Reshaping a nanobody against ribosome-associated protein YbcJ

The starting design is a 126-residue nanobody that sits with its CDR2 loop against the ribosome-associated protein YbcJ, while CDR1 and CDR3 reach nearby parts of the surface.

Target sequence: MATFSLGDHPHVDLCDLMKLEGWVESGAMAKIMISGGHVTVNGVKETRKRCKIVAGQKVEFDGESVTVTA

Starting nanobody: QVQLVETGGGLVQPGGSLRLSCTASGFTFSNSRMNWVRQAPGKGLEWLSGILALINYGYYADSVKGRFTISRDNAKNTLYLQMNSLQPDDTAVYFCAKDPEGGLGLPSRIEAFEYWGQGTQVTVSS

This is the structural model for those sequences.
Amino acid sequence: MATFSLGDHPHVDLCDLMKLEGWVESGAMAKIMISGGHVTVNGVKETRKRCKIVAGQKVEFDGESVTVTA
Amino acid sequence: QVQLVETGGGLVQPGGSLRLSCTASGFTFSNSRMNWVRQAPGKGLEWLSGILALINYGYYADSVKGRFTISRDNAKNTLYLQMNSLQPDDTAVYFCAKDPEGGLGLPSRIEAFEYWGQGTQVTVSS
Repeated sequence: MATFSLGDHPHVDLCDLMKLEGWVESGAMAKIMISGGHVTVNGVKETRKRCKIVAGQKVEFDGESVTVTA
Repeated sequence: QVQLVETGGGLVQPGGSLRLSCTASGFTFSNSRMNWVRQAPGKGLEWLSGILALINYGYYADSVKGRFTISRDNAKNTLYLQMNSLQPDDTAVYFCAKDPEGGLGLPSRIEAFEYWGQGTQVTVSS
């Protein structure tokens, strides 16, 4: 199970997290995947491209997952 | 044992088309992101296209976007690359490659691919 540390930041945008995790080739691809309902946050579909992801949340896409930590 | 075997290469005239196949064995093909990469004579590796594991979505390098189409048939454990409007600078050995499971690599990041085929030669010449 992969983790993503927020470091000093209070959150990360969902589309940015997907780029940083290497799940998508571009921000445009991330936004298409999010708006298309292909991404879940804590098991629930999330379609807001700029959704803020905070510590403790689990994001899933295309059979991959990451848990965000402080 | 993981195996990836590319077929469908050959000699084609400029403007022509070819369809490459990559037959996979030894892993769960339907859960794997797959890629096409080429190496032109005397050049480094160039990532061309990838396809997501569970979502039917292909993505492409700018150099081939609009001319090449990646697809897969999970029932046949086969990855495809349809290549149209071929030009002499498309001459290369073409490889299929598998992303690592639970991958932390970027899409198109060649050094992260864990398994590779032997390659198939495509030659575009008059």

Residues are numbered sequentially along each chain, without an antibody numbering scheme. In the binder's CDR2, L52, I55, Y57 and Y59 cover a patch built around the target's M29, M33 and F61, and the backbone of residues 53 to 55 hydrogen-bonds to target D62. From CDR1, R33 forms a salt bridge with that aspartate and a hydrogen bond to the backbone of target W23. CDR3 meets the target at V24, E25 and E64.

All structures and binding changes here come from computation on predicted interfaces, and none is measured. Each step makes one or more replacements in the incumbent, the best design so far.

Step 1. What does E101->G do in the binder's CDR3?

Result: Computed binding goes up, and the variant becomes the incumbent. E101 has no lasting contact with the target, and the glycine only grazes target E64. The gain may come from removing a negative charge near an acidic surface, or from giving the loop more freedom.

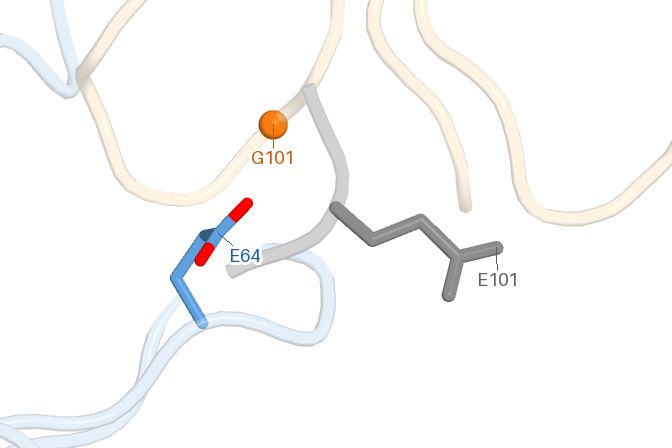
E101->G beside target E64, with the old side chain in gray, the new residue in orange and the target's residues in blue. The close-ups each come from a single predicted structure, whose polar contacts are dashed; the description keeps to bonds found in a majority of the models.

Step 2. How does an aromatic ring fare further along CDR3, with P107->Y?

Result: Predicted affinity is about the same, so the incumbent stays. The proline rests against target E25, whereas the tyrosine finds no consistent partner. Giving up that contact appears to cost little.

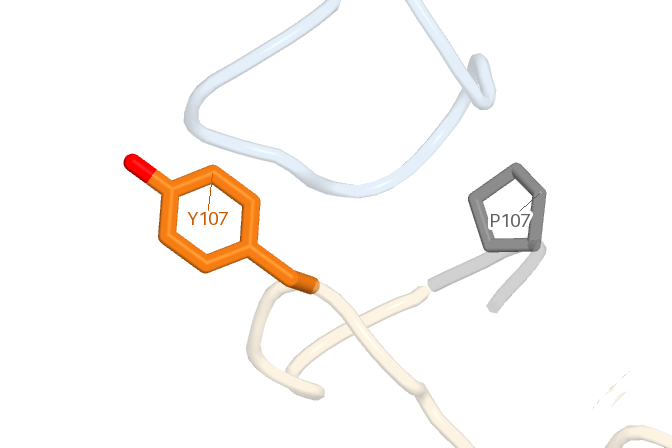
P107->Y, with the old binder laid onto the new pose and no target residue near enough to draw.

Step 3. What about a small polar residue there, P107->N?

Result: Computed binding holds level, and the proline is kept. The asparagine's backbone hydrogen-bonds to target E25 in place of the proline's packing, apparently an even exchange.

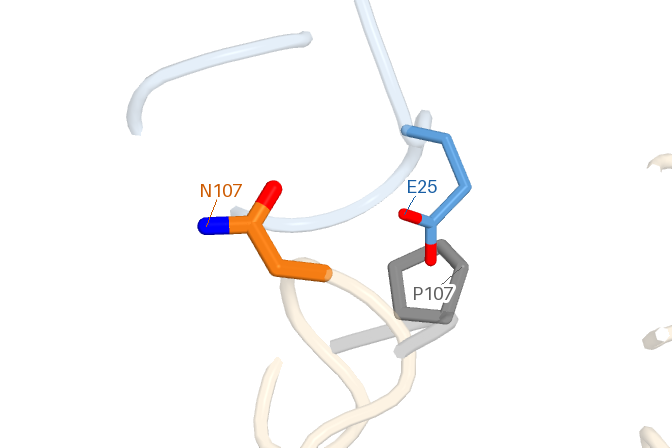
P107->N and target E25, with the old binder laid onto the new pose.

Step 4. What happens when Y57->W enlarges a ring in CDR2?

Result: The modelled interface deteriorates, and Y57 stays. The tyrosine lies against M29 and M33 on a target helix. Tryptophan keeps both and also reaches I32, so the contacts alone do not explain the loss. The larger ring may fit less comfortably against the helix.

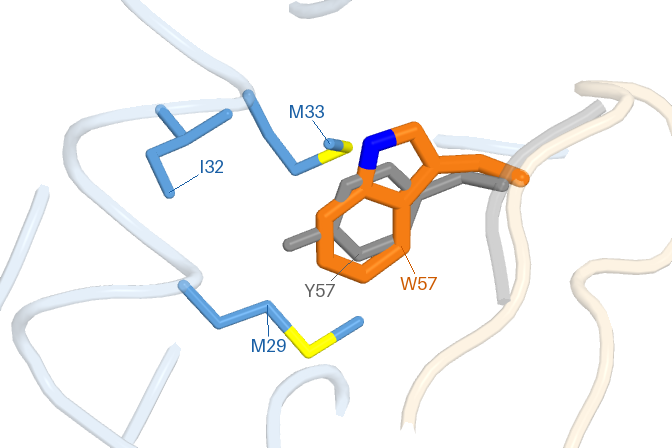
Y57->W with target M29, I32 and M33.

Step 5. How does the binder respond to L52->H in CDR2?

Result: Predicted affinity is far lower, and the replacement is dropped. L52 nestles against target M29, F61 and D62, but the histidine variant cannot be placed reliably on the target. A polar ring is plausibly a poor match for the greasy methionine and phenylalanine.

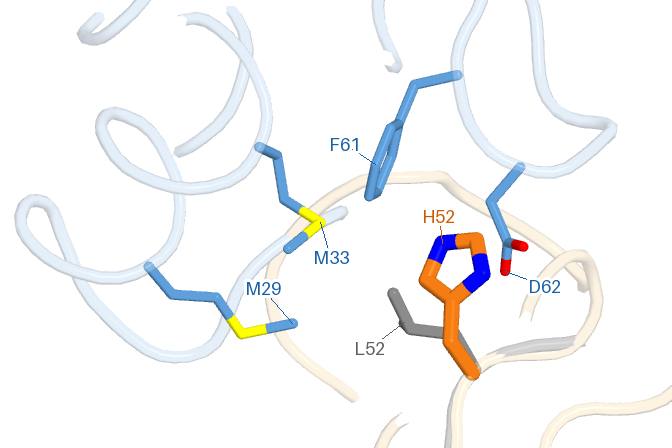
L52->H laid onto the earlier design's pose, with target M29, M33, F61 and D62.

Step 6. What comes of pairing L52->F with I55->V?

Result: The modelled interface is about as good as before, and the incumbent stands. Phenylalanine keeps the leucine's partners and adds target V24 and M33. Valine, like isoleucine, touches target H38, F61 and D62 and holds the backbone hydrogen bond to D62. This hydrophobic pair is tolerated, though one replacement could be offsetting the other.

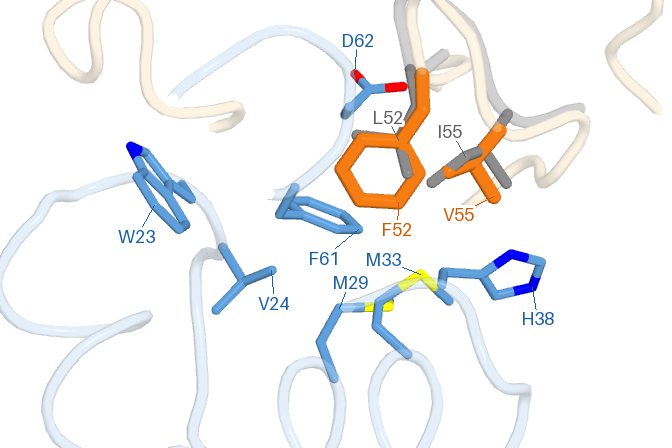
L52->F and I55->V among target V24, M29, M33, H38, F61 and D62.

Step 7. What do A53->H and Y57->L do together in CDR2?

Result: Computed binding goes down sharply, and neither is kept. In the incumbent, the backbone of A53 bonds to target D62 while Y57 covers target M29 and M33. The variant has no dependable pose. Crowding near D62 or loss of the aromatic ring could be responsible, and this step cannot separate them.

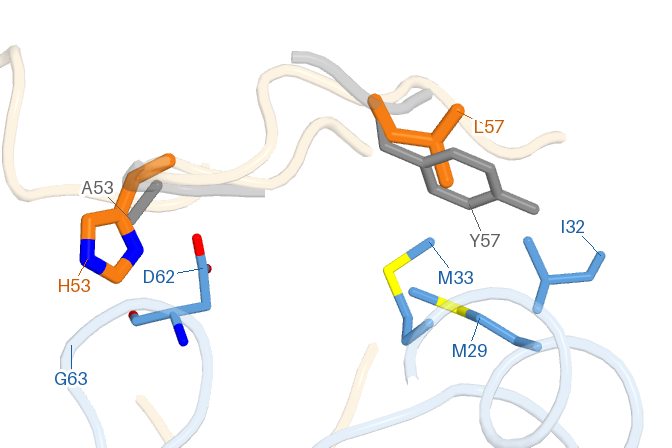
A53->H and Y57->L laid onto the earlier design's pose, with target M29, I32, M33, D62 and G63.

Step 8. What does a positive charge do in CDR3, with P107->R?

Result: Predicted affinity is essentially unchanged, and P107 remains. Arginine could in principle pair with target E25, which the proline leans on, but it only brushes that residue. With tyrosine and asparagine also making little difference, this position looks permissive.

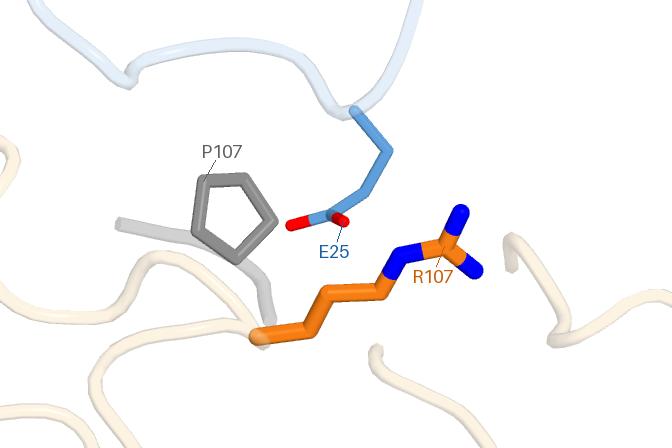
P107->R and target E25, with the old binder laid onto the new pose.

Step 9. How does R109->N, also in CDR3, play out?

Result: The modelled interface improves, giving a new incumbent. Neither residue holds a stable contact with the target. Nearby, binder P107 takes over from L106 in touching target G22, so the benefit may be indirect, through the way the loop settles.

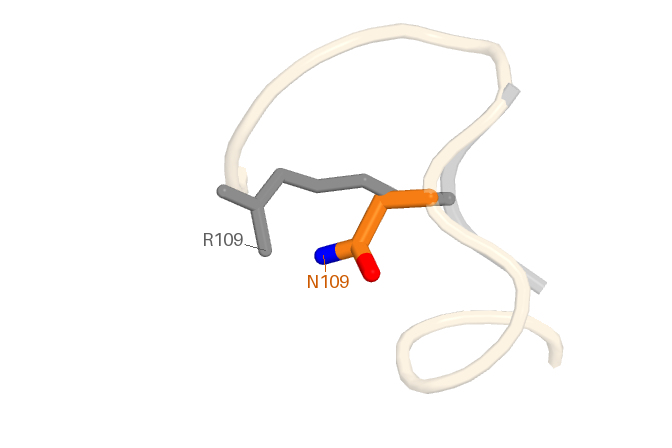
R109->N, with no target residue close enough to draw.

Step 10. What is the effect of N31->S in CDR1?

Result: Computed binding stays where it was, as does the incumbent. Neither asparagine nor serine engages the target in a sustained way, which fits a neutral swap between small polar residues.

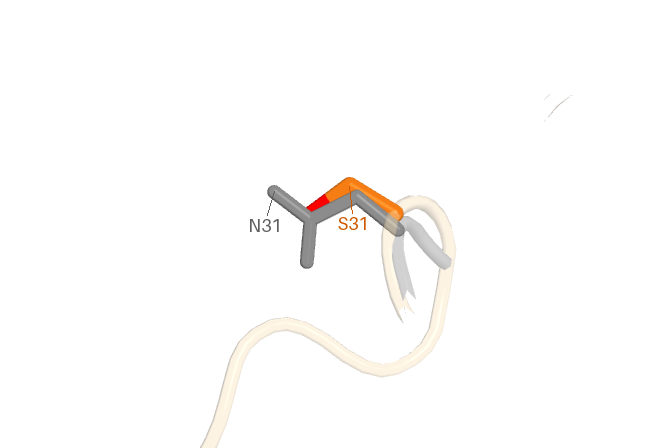
N31->S, with no target residue within drawing range.

Step 11. What if CDR3 takes both G102->K and S108->R?

Result: Predicted affinity is lower, and both are set aside. Lysine keeps the glycine's backbone hydrogen bond to target E64 and adds packing there. In the incumbent, S108 hydrogen-bonds to target E25 through both backbone and side chain, and arginine exchanges these for a salt bridge. The serine's bonds may be worth more than the charge pair, but either replacement could contribute.

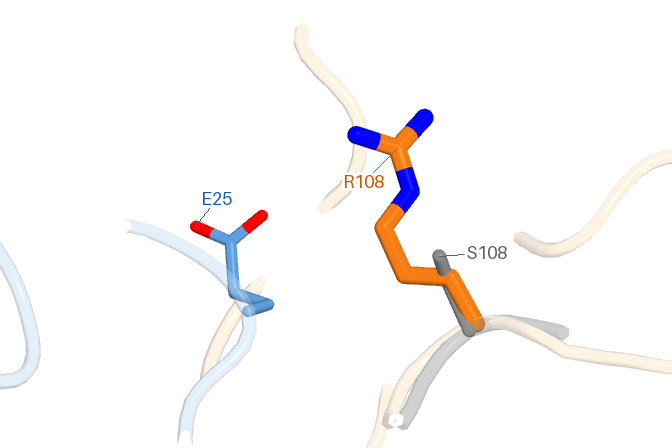
S108->R with target E25.

Step 12. How does CDR2 fare with L52->Y?

Result: Computed binding goes down, so leucine stays. Tyrosine retains target M29, F61 and D62 and gains a hydrogen bond to the backbone of target W23. Binder R33, however, loses its own bond to that backbone and its salt bridge with D62. New bonds from R33 to the backbone of target G22, and from binder G103 to that of target E21, apparently fail to make up for the disturbance.

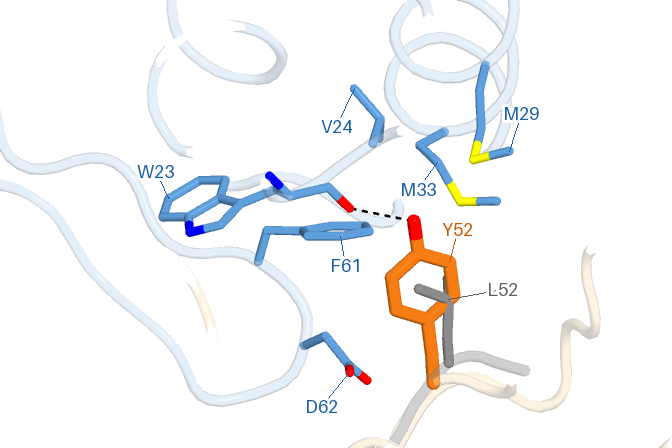
L52->Y with target W23, V24, M29, M33, F61 and D62.

Step 13. What follows from the smaller residues of L52->G and Y57->A?

Result: The modelled interface deteriorates severely, and the pair is discarded. Between them, L52 and Y57 cover target M29, I32, M33, F61 and D62 in this incumbent. No convincing pose emerges without them, probably because glycine and alanine offer so little hydrophobic surface.

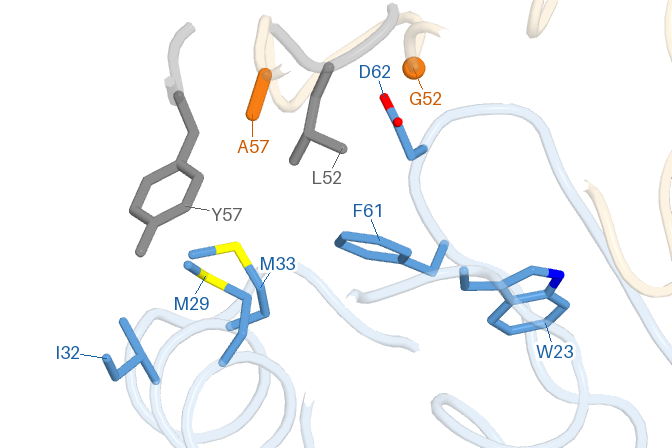
L52->G and Y57->A with target W23, M29, I32, M33, F61 and D62.

Step 14. What happens with D99->G and G103->R in CDR3?

Result: Predicted affinity is higher, and both enter the incumbent. G103 only skims target E21, whereas arginine lies against it and forms a salt bridge. Position 99 has no regular target partner before or after, and binder G102 loses its backbone bond to target E64. The salt bridge is the most visible explanation, but removing the aspartate's charge may also help, so the credit belongs to the pair.

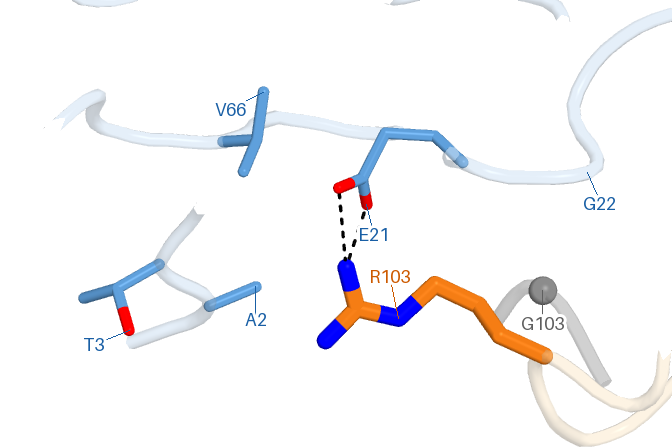
G103->R with target A2, T3, E21, G22 and V66.

Step 15. What does S108->R do on its own?

Result: Computed binding goes down, and S108 is retained. The serine's hydrogen bonds to target E25 disappear, and this time arginine makes only glancing contact. Binder L106 also loses its hold on E25. The long side chain seems to spoil the loop's close fit there.

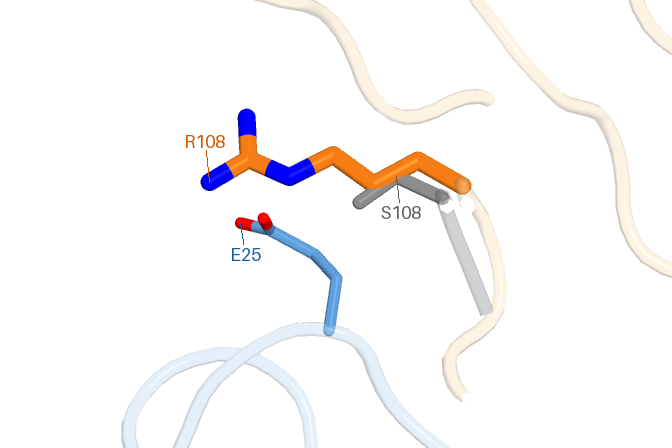
The single replacement S108->R beside target E25.

Step 16. And how does S108->H compare?

Result: Predicted affinity is lower than the incumbent's, so serine stays. Histidine touches and hydrogen-bonds to target E25, but the backbone bond is gone, as is binder L106's contact with E25. Every larger residue tried here loses that backbone bond, suggesting that serine's small size lets the main chain approach.

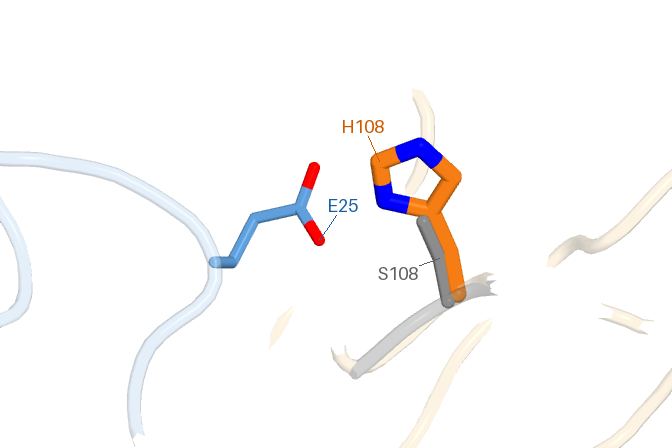
S108->H beside target E25.

Step 17. What happens when L52->F is combined with L54->R?

Result: The modelled interface deteriorates, and neither is carried forward. Phenylalanine adds target M33 to the leucine's contacts, while arginine keeps the backbone bond to target D62 but loses L54's packing there. Binder R33 gains contacts with target E64 and the D62 backbone, and gives up its bond to W23. Binder I55's backbone bond to D62 and R103's salt bridge with target E21 also go. Since F52 is tolerated in step 6, suspicion leans toward R54 or the combination, though neither replacement is tested alone.

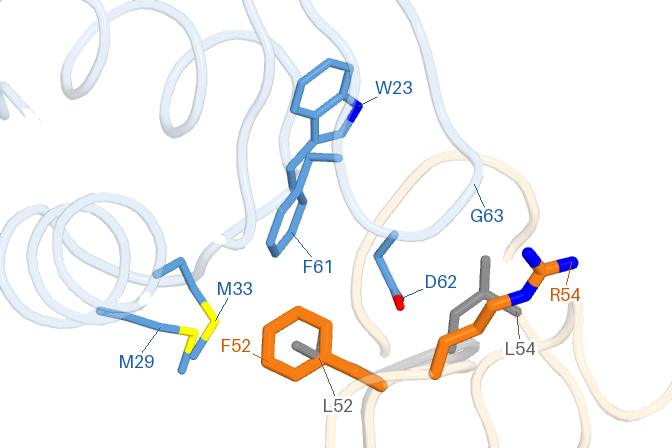
L52->F and L54->R with target W23, M29, M33, F61, D62 and G63.

Step 18. What does Y57->N do in CDR2?

Result: Computed binding goes down steeply, and the tyrosine stays. Y57 covers target M29 and M33, while the asparagine variant has no trustworthy placement. Methionines pack well against aromatic rings, and a short polar amide probably cannot supply that surface.

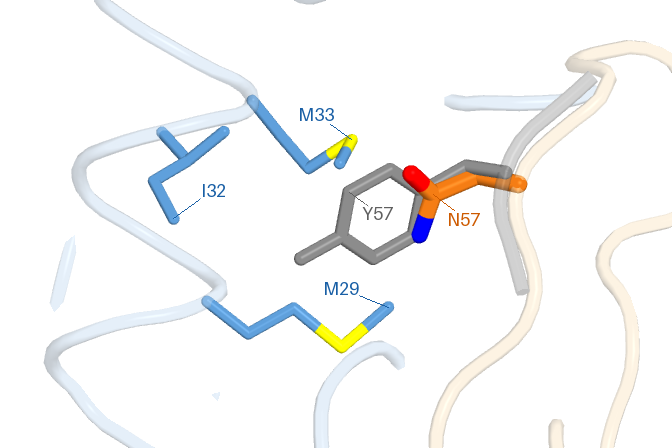
Y57->N with target M29, I32 and M33.

Step 19. How do L52->Q and Y59->L fare together?

Result: Predicted affinity is much lower, leaving the incumbent in place. L52 sits against target M29, F61 and D62, and Y59 against target E25 and M29. The variant's pose is too uncertain to assign contacts. A polar residue at 52 recalls step 5, but losing the ring at 59 may matter too.

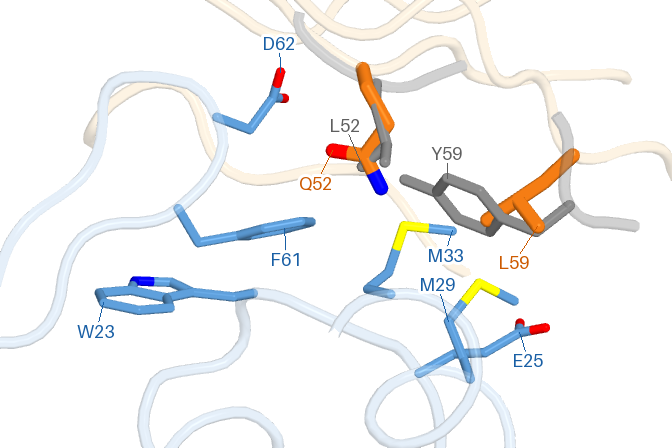
L52->Q and Y59->L with target W23, E25, M29, M33, F61 and D62.

The best design is the incumbent from step 14, carrying D99->G, E101->G, G103->R and R109->N, all in CDR3. Its predicted affinity is far higher than the starting design's, and its interface is modelled with confidence.

Final nanobody: QVQLVETGGGLVQPGGSLRLSCTASGFTFSNSRMNWVRQAPGKGLEWLSGILALINYGYYADSVKGRFTISRDNAKNTLYLQMNSLQPDDTAVYFCAKGPGGRLGLPSNIEAFEYWGQGTQVTVSS

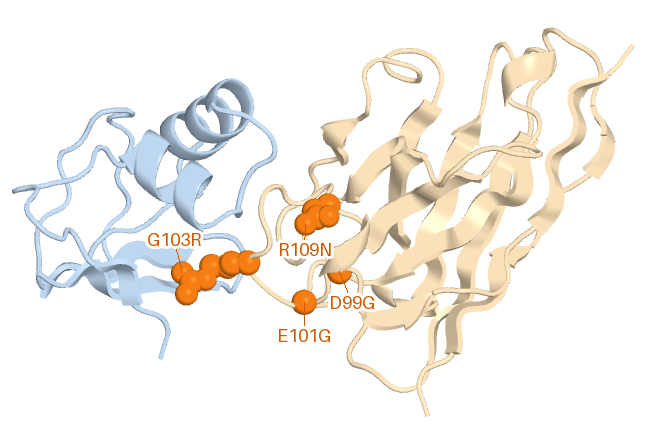
The whole final complex, with the target in pale blue, the binder in pale orange and the side chains that differ from the start as orange spheres.

For YbcJ, the predictions favor a hydrophobic CDR2 over target M29, M33 and F61. Leucine suits binder position 52 and tyrosine suits 57, with I55 and Y59 completing the cover. Target D62 is held by the backbone of binder residues 53 to 55 and by R33, which also bonds to the backbone of target W23.

Along the acidic edge, they favor a small hydrogen-bonding serine at binder position 108 facing target E25, which binder W47, L106 and P107 also touch. They also prefer a less acidic CDR3, with glycine at 101 and the pairing of G99 with an R103 that reaches target E21. Asparagine is preferred to arginine at 109, while position 107 accepts varied side chains.

The predictions argue against polar residues at 52, tryptophan or asparagine at 57, shrinking both positions at once, bulky residues at 108, and changes that pull R33 from its partners. Extra contacts or positive charge alone do not ensure higher computed binding, particularly when they displace existing hydrogen bonds.